# Fitting a helical minibinder to a DUF503 protein

Aromatic rings and acidic side chains ask different things of a binding partner. Rings are generally easy to bury, while a carboxylate gives up its water reluctantly unless something replaces it. This site, on a DUF503 domain-containing protein from Bacillota, puts both close together across strands, loops and a helix.

Target sequence: MFVGVCTLELYIFHAYSLKDKRQVIKSIIDRLKSRYNISVAEVGQNDVWNKSEIGISCVSNSKSQINEVFNKIVDFIDNDERVEITNMEMEIW

Starting binder, 81 residues: SEEEYRRRIEELMRTAESEAVRRKAEKVYRLIESGNLQEAINELFDEEGITAEERDSEDFIRLIKAVFKLIRKILRRRAAQ

The two are predicted to dock like this:
């Protein structure tokens, strides 16, 4: 049994309030949850208007499956014009 | 590719509407090319000499995107060495 952990730091464009940021981040989190069998939440920078830290975990019996899921998540976020990934860390336990 | 993102930054150095954005692109690019990736990120977000309105511009957003995508490719290449 393997547990993948991924941390993404996001910069949010055109955010002028915490409400603006939270709408974008909630949208991303909700869409990720609907597409992938993962746990995901904002885990840092919660009170900053233009930054967010997203924590993601995935359980599988295959390391390659975990890597594939995380790669798909990165691609999904890369295609969102509202944000940019500014840091990414991945580990498999 | 790394080359595509370098071309995008170089284009912004010449064509961004704001002089402050053009100067920012040049400073950041020089830091990336000299291998100073963290300093490039610090310069990108340094607010001196650039207004909040300019940081909201499409040119600056394109700069942020190109810089982080290029840095991610450079770091991936270094990890493979």
């Amino acid at each position: 049994m393997f547990v993948g952990v991924c941390t993404l730091e996001l910069y949010i464009f055109h955010a002028y309030s915490l409400k603006d940021k939270r709408q974008v981040i909630k949208s991303i989190i909700d869409r990720l949850k609907s597409r992938y069998n993962i746990s995901v939440a904002e885990v840092g920078q919660n009170d900053v208007w233009n930054k967010s830290e997203i924590g993601i975990s995935c359980v599988s019996n295959s390391k390659s499956q975990i890597n594939e899921v995380f790669n798909k998540i990165v691609d999904f976020i890369d295609n969102d014009e509202r944000v940019e990934i500014t840091n990414m860390e991945m580990e498999i336990w | 590719s790394e080359e595509e993102y370098r071309r995008r930054i170089e284009e912004l150095m010449r064509t961004a509407e704001s002089e402050a954005v053009r100067r920012k692109a040049e400073k950041v690019y020089r830091l990336i090319e000299s291998g100073n990736l963290q300093e490039a990120i610090n310069e990108l977000f340094d607010e001196e000499g650039i207004t909040a309105e300019e940081r909201d511009s499409e040119d600056f957003i394109r700069l942020i995107k190109a810089v982080f995508k290029l840095i991610r490719k450079i770091l991936r290449r270094r990890a493979a060495q």

Every structure and effect described here comes from a computer prediction, not a measurement.

The target's rings include Tyr11, Phe13, His14 and Tyr16, and its acids include Asp78, Glu81 and Glu84. The binder meets them mainly with helix 5. Each trial makes one or more substitutions in the incumbent, the best design so far, and is judged against it. Substituted residues always belong to the binder.

## Lys65Arg

Problem: In what direction, if any, would Lys65Arg move binding to the target?

Solution: Upward, by prediction. The helix 5 lysine lies against target Phe13 and forms a salt bridge with Glu81. Arginine still touches both, but makes its salt bridge with target Glu84 and adds a hydrogen bond to the Asp78 backbone. Its broad guanidinium group probably helps by serving several partners at once. This variant becomes the incumbent.

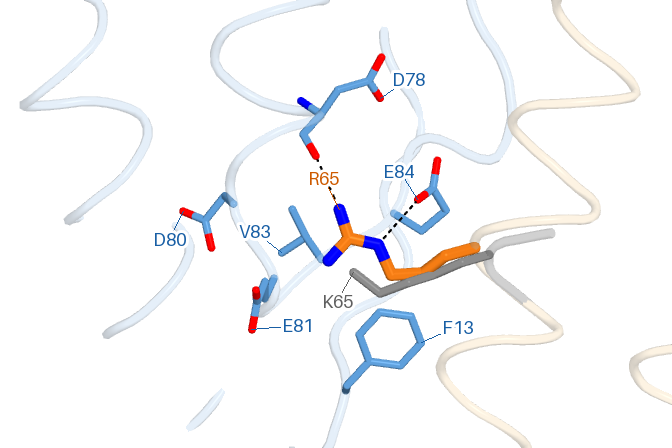
Lys65Arg, with the old side chain in gray, the new one in orange, and target residues including Phe13, Asp78, Glu81 and Glu84 in blue. Only one of the repeated predictions is pictured each time, with dashes for its possible hydrogen bonds; the text follows the consensus of the predictions, so the two can differ.

## Arg65Met

Problem: Would Arg65Met make the binder better?

Solution: Probably not; it looks far worse, and no reliable bound arrangement emerges. Methionine could plausibly cover target Phe13, but it cannot replace the salt bridge to Glu84 or the hydrogen bond to Asp78. A long, flexible side chain seems insufficient here.

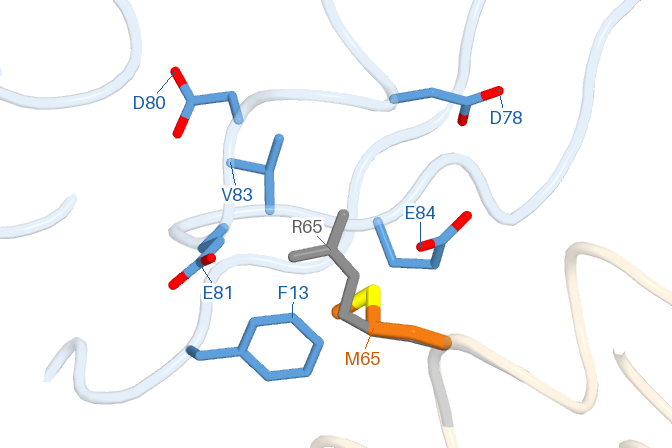
Arg65Met laid onto the earlier design's pose, near target Phe13, Asp78 and Glu84.

## Asp56Leu

Problem: Would Asp56Leu likely compromise the binder's hold on the target?

Solution: Yes, the predicted hold weakens. Asp56, in helix 4, hydrogen-bonds to target Tyr16, whereas leucine only grazes target His14. Losing that polar contact may explain the decline, even though binder Arg72 gains a hydrogen bond to the target's Ile85 backbone.

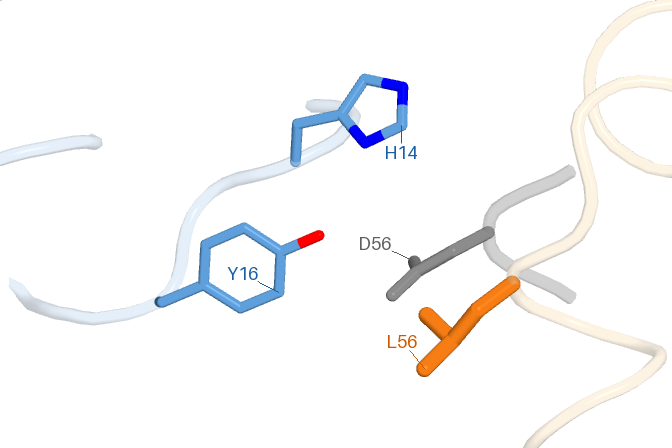
Asp56Leu beside target His14 and Tyr16.

## Asp56Arg/Ile61Trp

Problem: What is the verdict on Asp56Arg/Ile61Trp: tighter, looser or the same binding?

Solution: About the same, as modelled, so the incumbent stays. Arg56 only brushes target Tyr16, while Trp61, in helix 5, rests on target Phe13 and His14 as isoleucine does.

Other contacts shift. Binder Arg65 lets go of target Glu84 and moves its backbone hydrogen bond from Asp78 to Glu81. Binder Lys69 picks up the Asp78 backbone, and Ile64 reaches target Tyr11. These gains may offset the losses, but the two substitutions cannot be judged separately.

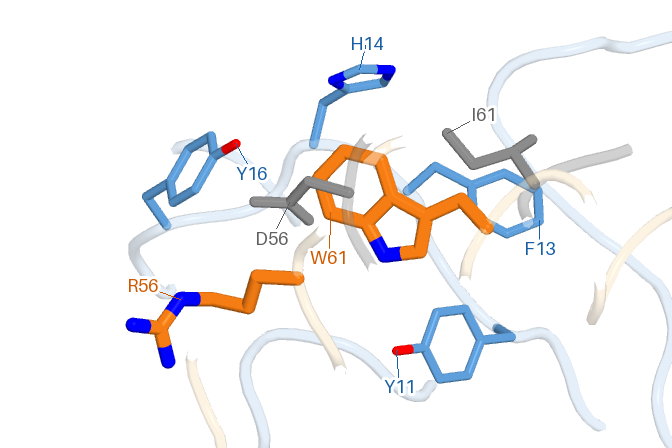
Asp56Arg/Ile61Trp with target Tyr11, Phe13, His14 and Tyr16.

## Asp56Ile/Glu58Thr

Problem: Which way, if any, would Asp56Ile/Glu58Thr move binding?

Solution: Downward, in the prediction. Ile56 trades the hydrogen bond to target Tyr16 for glancing contacts with His14 and Tyr16. In helix 5, Thr58 loses the glutamate's faint contact with target His14. The result echoes Asp56Leu and suggests that an aliphatic side chain suits position 56 poorly, though Thr58 may contribute.

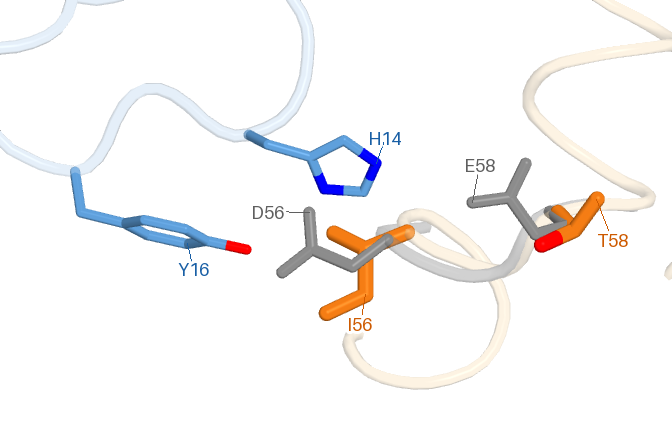
Asp56Ile/Glu58Thr near target His14 and Tyr16.

## Ile61Leu/Arg72Lys

Problem: Would Ile61Leu/Arg72Lys improve the binder?

Solution: Probably not; it looks much worse and cannot be placed on the target with confidence. In the incumbent, Ile61 touches target Phe13 and His14. Arg72, farther along helix 5, bridges target Asp78 and Glu84 and leans on Met88. Both substitutions sound conservative, but leucine branches differently, and lysine has less reach and fewer hydrogen-bond donors. Either could be responsible.

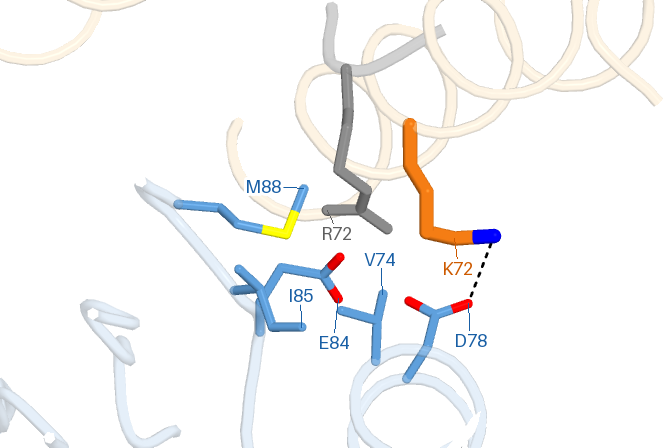
Arg72Lys with target Val74, Asp78, Glu84, Ile85 and Met88.

## Ile61Met/Phe68Thr

Problem: Is Ile61Met/Phe68Thr likely to compromise the binder's hold?

Solution: Yes, severely, according to the prediction, which yields no dependable complex. Phe68, in helix 5, lies across the target's strand residues Glu84 and Thr86, and threonine would cover much less of that surface. Methionine also puts a more flexible chain next to target Phe13 and His14, so the cause remains uncertain.

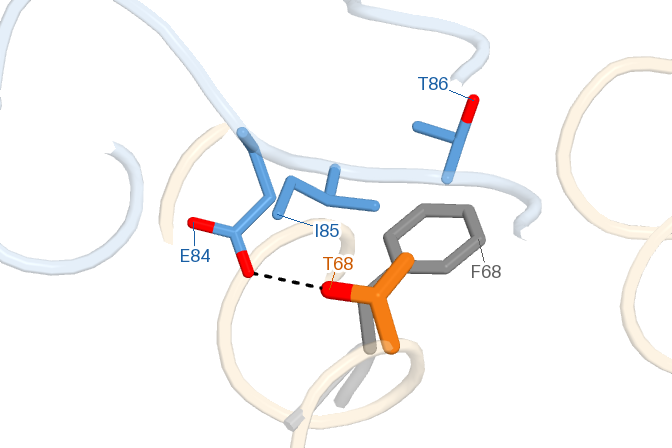
Phe68Thr opposite target Glu84, Ile85 and Thr86.

## Phe45Ile/Arg65Lys

Problem: Does Phe45Ile/Arg65Lys give tighter, looser or unchanged binding?

Solution: Far looser, as computed, with no convincing docked position. Phe45, in helix 3, normally sets its ring against target Tyr11. Returning to Lys65 undoes the earlier gain, but the starting design has that lysine and still forms a modelled interface. This suggests that losing the ring carries a cost of its own.

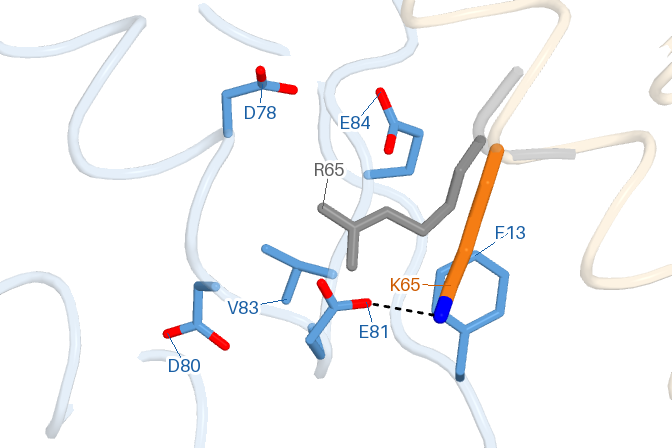
Arg65Lys near target Phe13, Asp78, Glu81 and Glu84.

## Ile64Ser/Arg65Lys

Problem: In what direction, if any, would Ile64Ser/Arg65Lys shift binding?

Solution: Sharply downward, by prediction, leaving the binder's placement uncertain. Ile64, in helix 5, helps cover target Phe13, a job for which small, polar serine is poorly equipped. As in the previous trial, lost nonpolar contact probably compounds the loss of arginine's interactions.

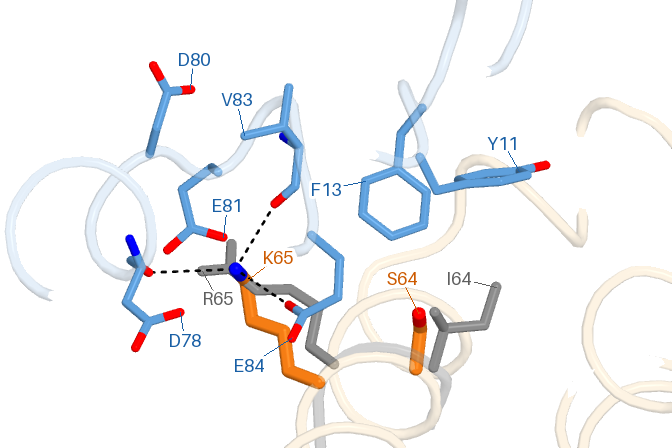
Ile64Ser/Arg65Lys with target residues including Tyr11, Phe13 and Glu84.

## Asp56Pro/Arg72Gln

Problem: Would Asp56Pro/Arg72Gln make a better binder?

Solution: Probably not; it looks far worse, with no trustworthy bound structure. Proline cannot reproduce aspartate's side-chain hydrogen bonding near target Tyr16 and may distort helix 4. Neutral glutamine cannot form Arg72's salt bridges to target Asp78 and Glu84. Either change, or both, could explain the drop.

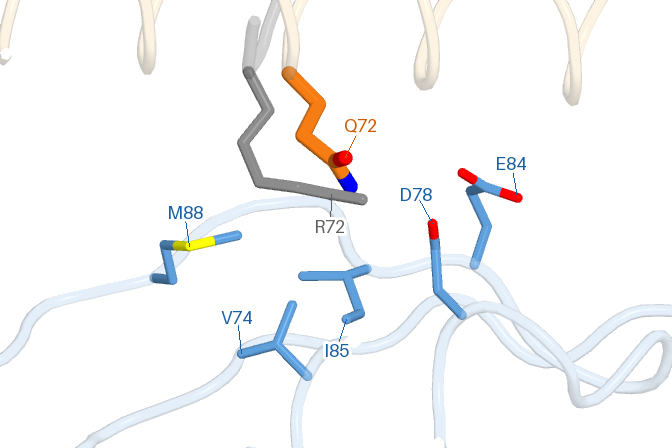
Arg72Gln facing target Asp78, Glu84 and Met88.

## Arg65Tyr/Phe68Ser

Problem: Would Arg65Tyr/Phe68Ser be likely to weaken the binder's grip?

Solution: Yes, the expected loss is large, and the prediction settles on no clear interface. Both original residues touch target Glu84, arginine with a salt bridge and phenylalanine with its ring. Tyrosine lacks the charge and serine lacks the bulk, so this strand probably loses two kinds of contact together.

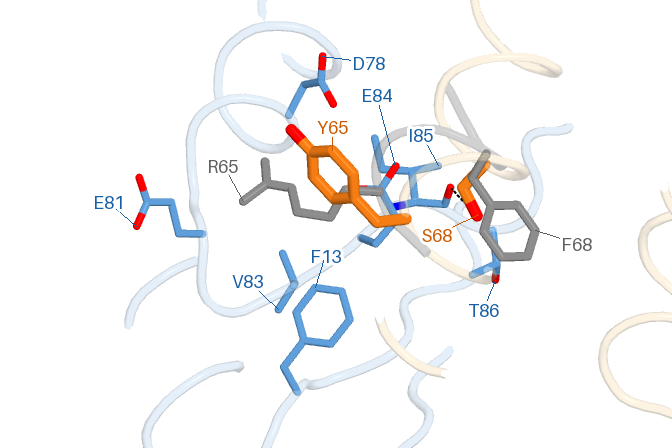
Arg65Tyr/Phe68Ser near target Phe13, Glu84 and Thr86.

## Lys69Arg/Arg76Gln

Problem: What is the verdict on Lys69Arg/Arg76Gln: tighter, looser or the same?

Solution: Tighter, as modelled. Both positions lie in helix 5. Arg69 keeps lysine's salt bridges to target Asp78 and Glu84, nestles against both residues and adds a hydrogen bond to the Asp78 backbone. Gln76 gives up only marginal contacts with target Val74 and Met88. The richer contacts at 69 offer a plausible explanation, although no trial separates the pair. Both substitutions enter the incumbent.

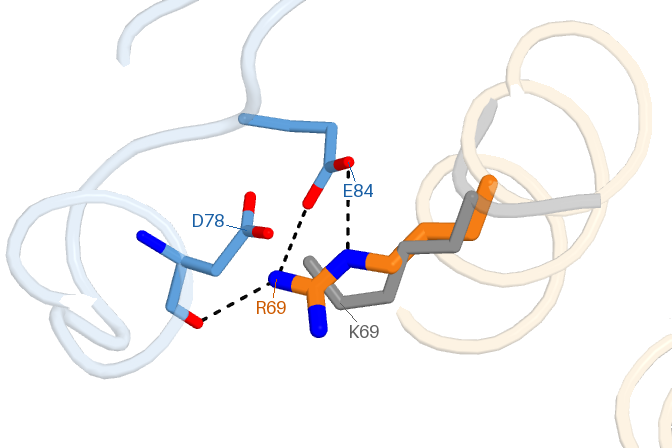
Lys69Arg with target Asp78 and Glu84.

## Arg65Leu/Phe68Asn

Problem: Which way, if any, would Arg65Leu/Phe68Asn move binding?

Solution: Steeply downward, in a prediction that finds no reliable fit. In the current incumbent, Arg65 pairs with target Glu84 and hydrogen-bonds to the Val83 backbone, while Phe68 rests on target Thr86. Leucine's side chain can make neither polar interaction, and asparagine offers little nonpolar surface. Both losses may matter.

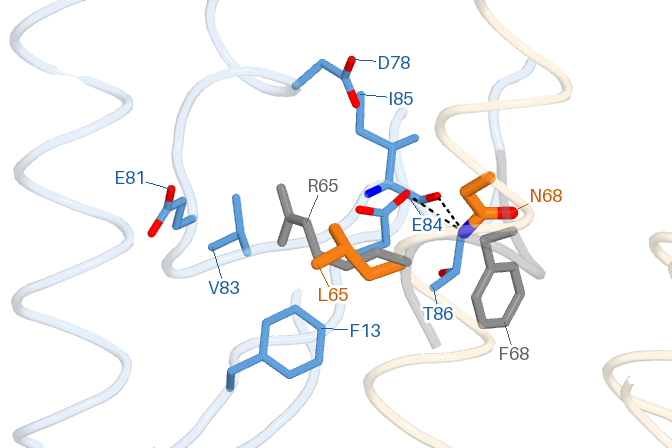
Arg65Leu/Phe68Asn beside target residues including Val83, Glu84 and Thr86.

## Arg72Asn

Problem: Would Arg72Asn improve the binder?

Solution: Probably not; it looks much worse, and the modelled complex becomes unreliable. This time position 72 changes alone. Asparagine is polar but short and neutral, so it cannot form the salt bridges to target Asp78 and Glu84 and probably falls short of Met88. The binder's arginines at 65 and 69 apparently cannot compensate.

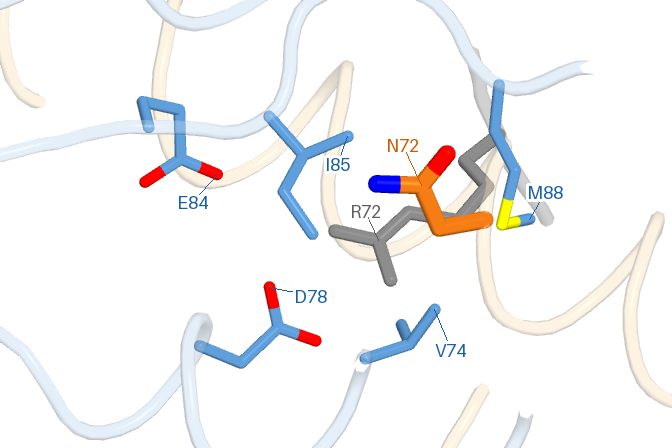
Arg72Asn near target Asp78, Glu84 and Met88.

## Phe60Met/Ile61Val

Problem: Would Phe60Met/Ile61Val likely compromise the binder's hold?

Solution: Unlikely; the hold is predicted to tighten. Position 60, in helix 5, has no consistent target contact before or after. Val61 stays against target Phe13 but loses isoleucine's contact with His14. These contacts do not explain the gain, and neither substitution can be credited alone. Both are carried into the incumbent.

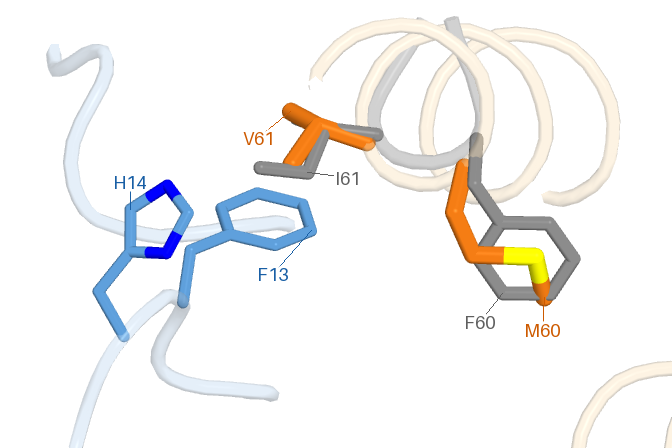
Phe60Met/Ile61Val with target Phe13 and His14.

## Arg72Tyr

Problem: Does Arg72Tyr give tighter, looser or unchanged binding?

Solution: Far looser, by prediction, with no well-defined binding mode. Tyrosine might have the size to reach target Met88, but it has no positive charge for Asp78 and Glu84. Together with Arg72Asn, this suggests that neither bulk nor neutral hydrogen bonding replaces arginine here.

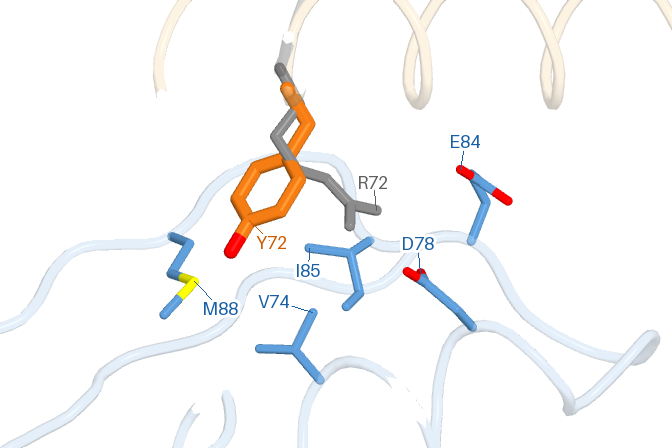
Arg72Tyr opposite target Asp78, Glu84 and Met88.

## The final design

The best design carries Phe60Met/Ile61Val/Lys65Arg/Lys69Arg/Arg76Gln. It is predicted to be far better than the start, and its interface is modelled with confidence.

Final sequence: SEEEYRRRIEELMRTAESEAVRRKAEKVYRLIESGNLQEAINELFDEEGITAEERDSEDMVRLIRAVFRLIRKILQRRAAQ

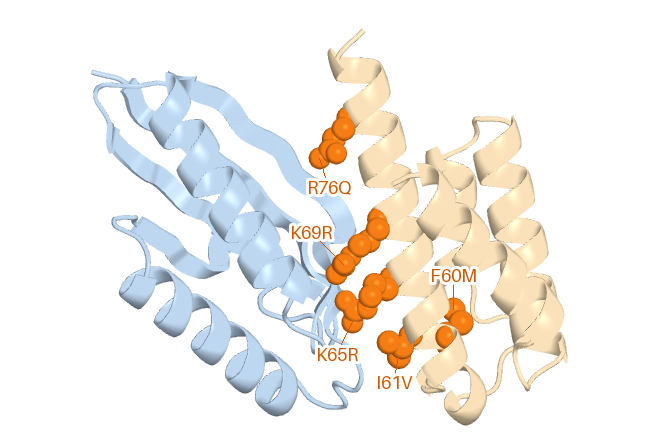
The final complex, with the target in pale blue, the binder in pale orange and side chains that differ from the start as orange spheres.

## What this target wants

The predictions favor arginines at binder positions 65, 69 and 72, along one face of helix 5. All three form salt bridges with target Glu84, and the last two also pair with Asp78. Arg65 and Arg69 add hydrogen bonds to the target backbone, which may be their advantage over lysine.

Around these charges, the favored design keeps nonpolar contacts: Phe45 on target Tyr11, Val61 and Ile64 on target Phe13, and Phe68 across target Glu84 and Thr86. Position 61 appears to allow a range of sizes, though it only ever changes in pairs. Asp56 supplies a hydrogen bond to target Tyr16.

The predictions argue most directly against neutral replacements at 65 or 72 and aliphatic ones at 56. Paired substitutions also caution against lysine at 72, removing the ring at 45, and small polar side chains at 64 or 68.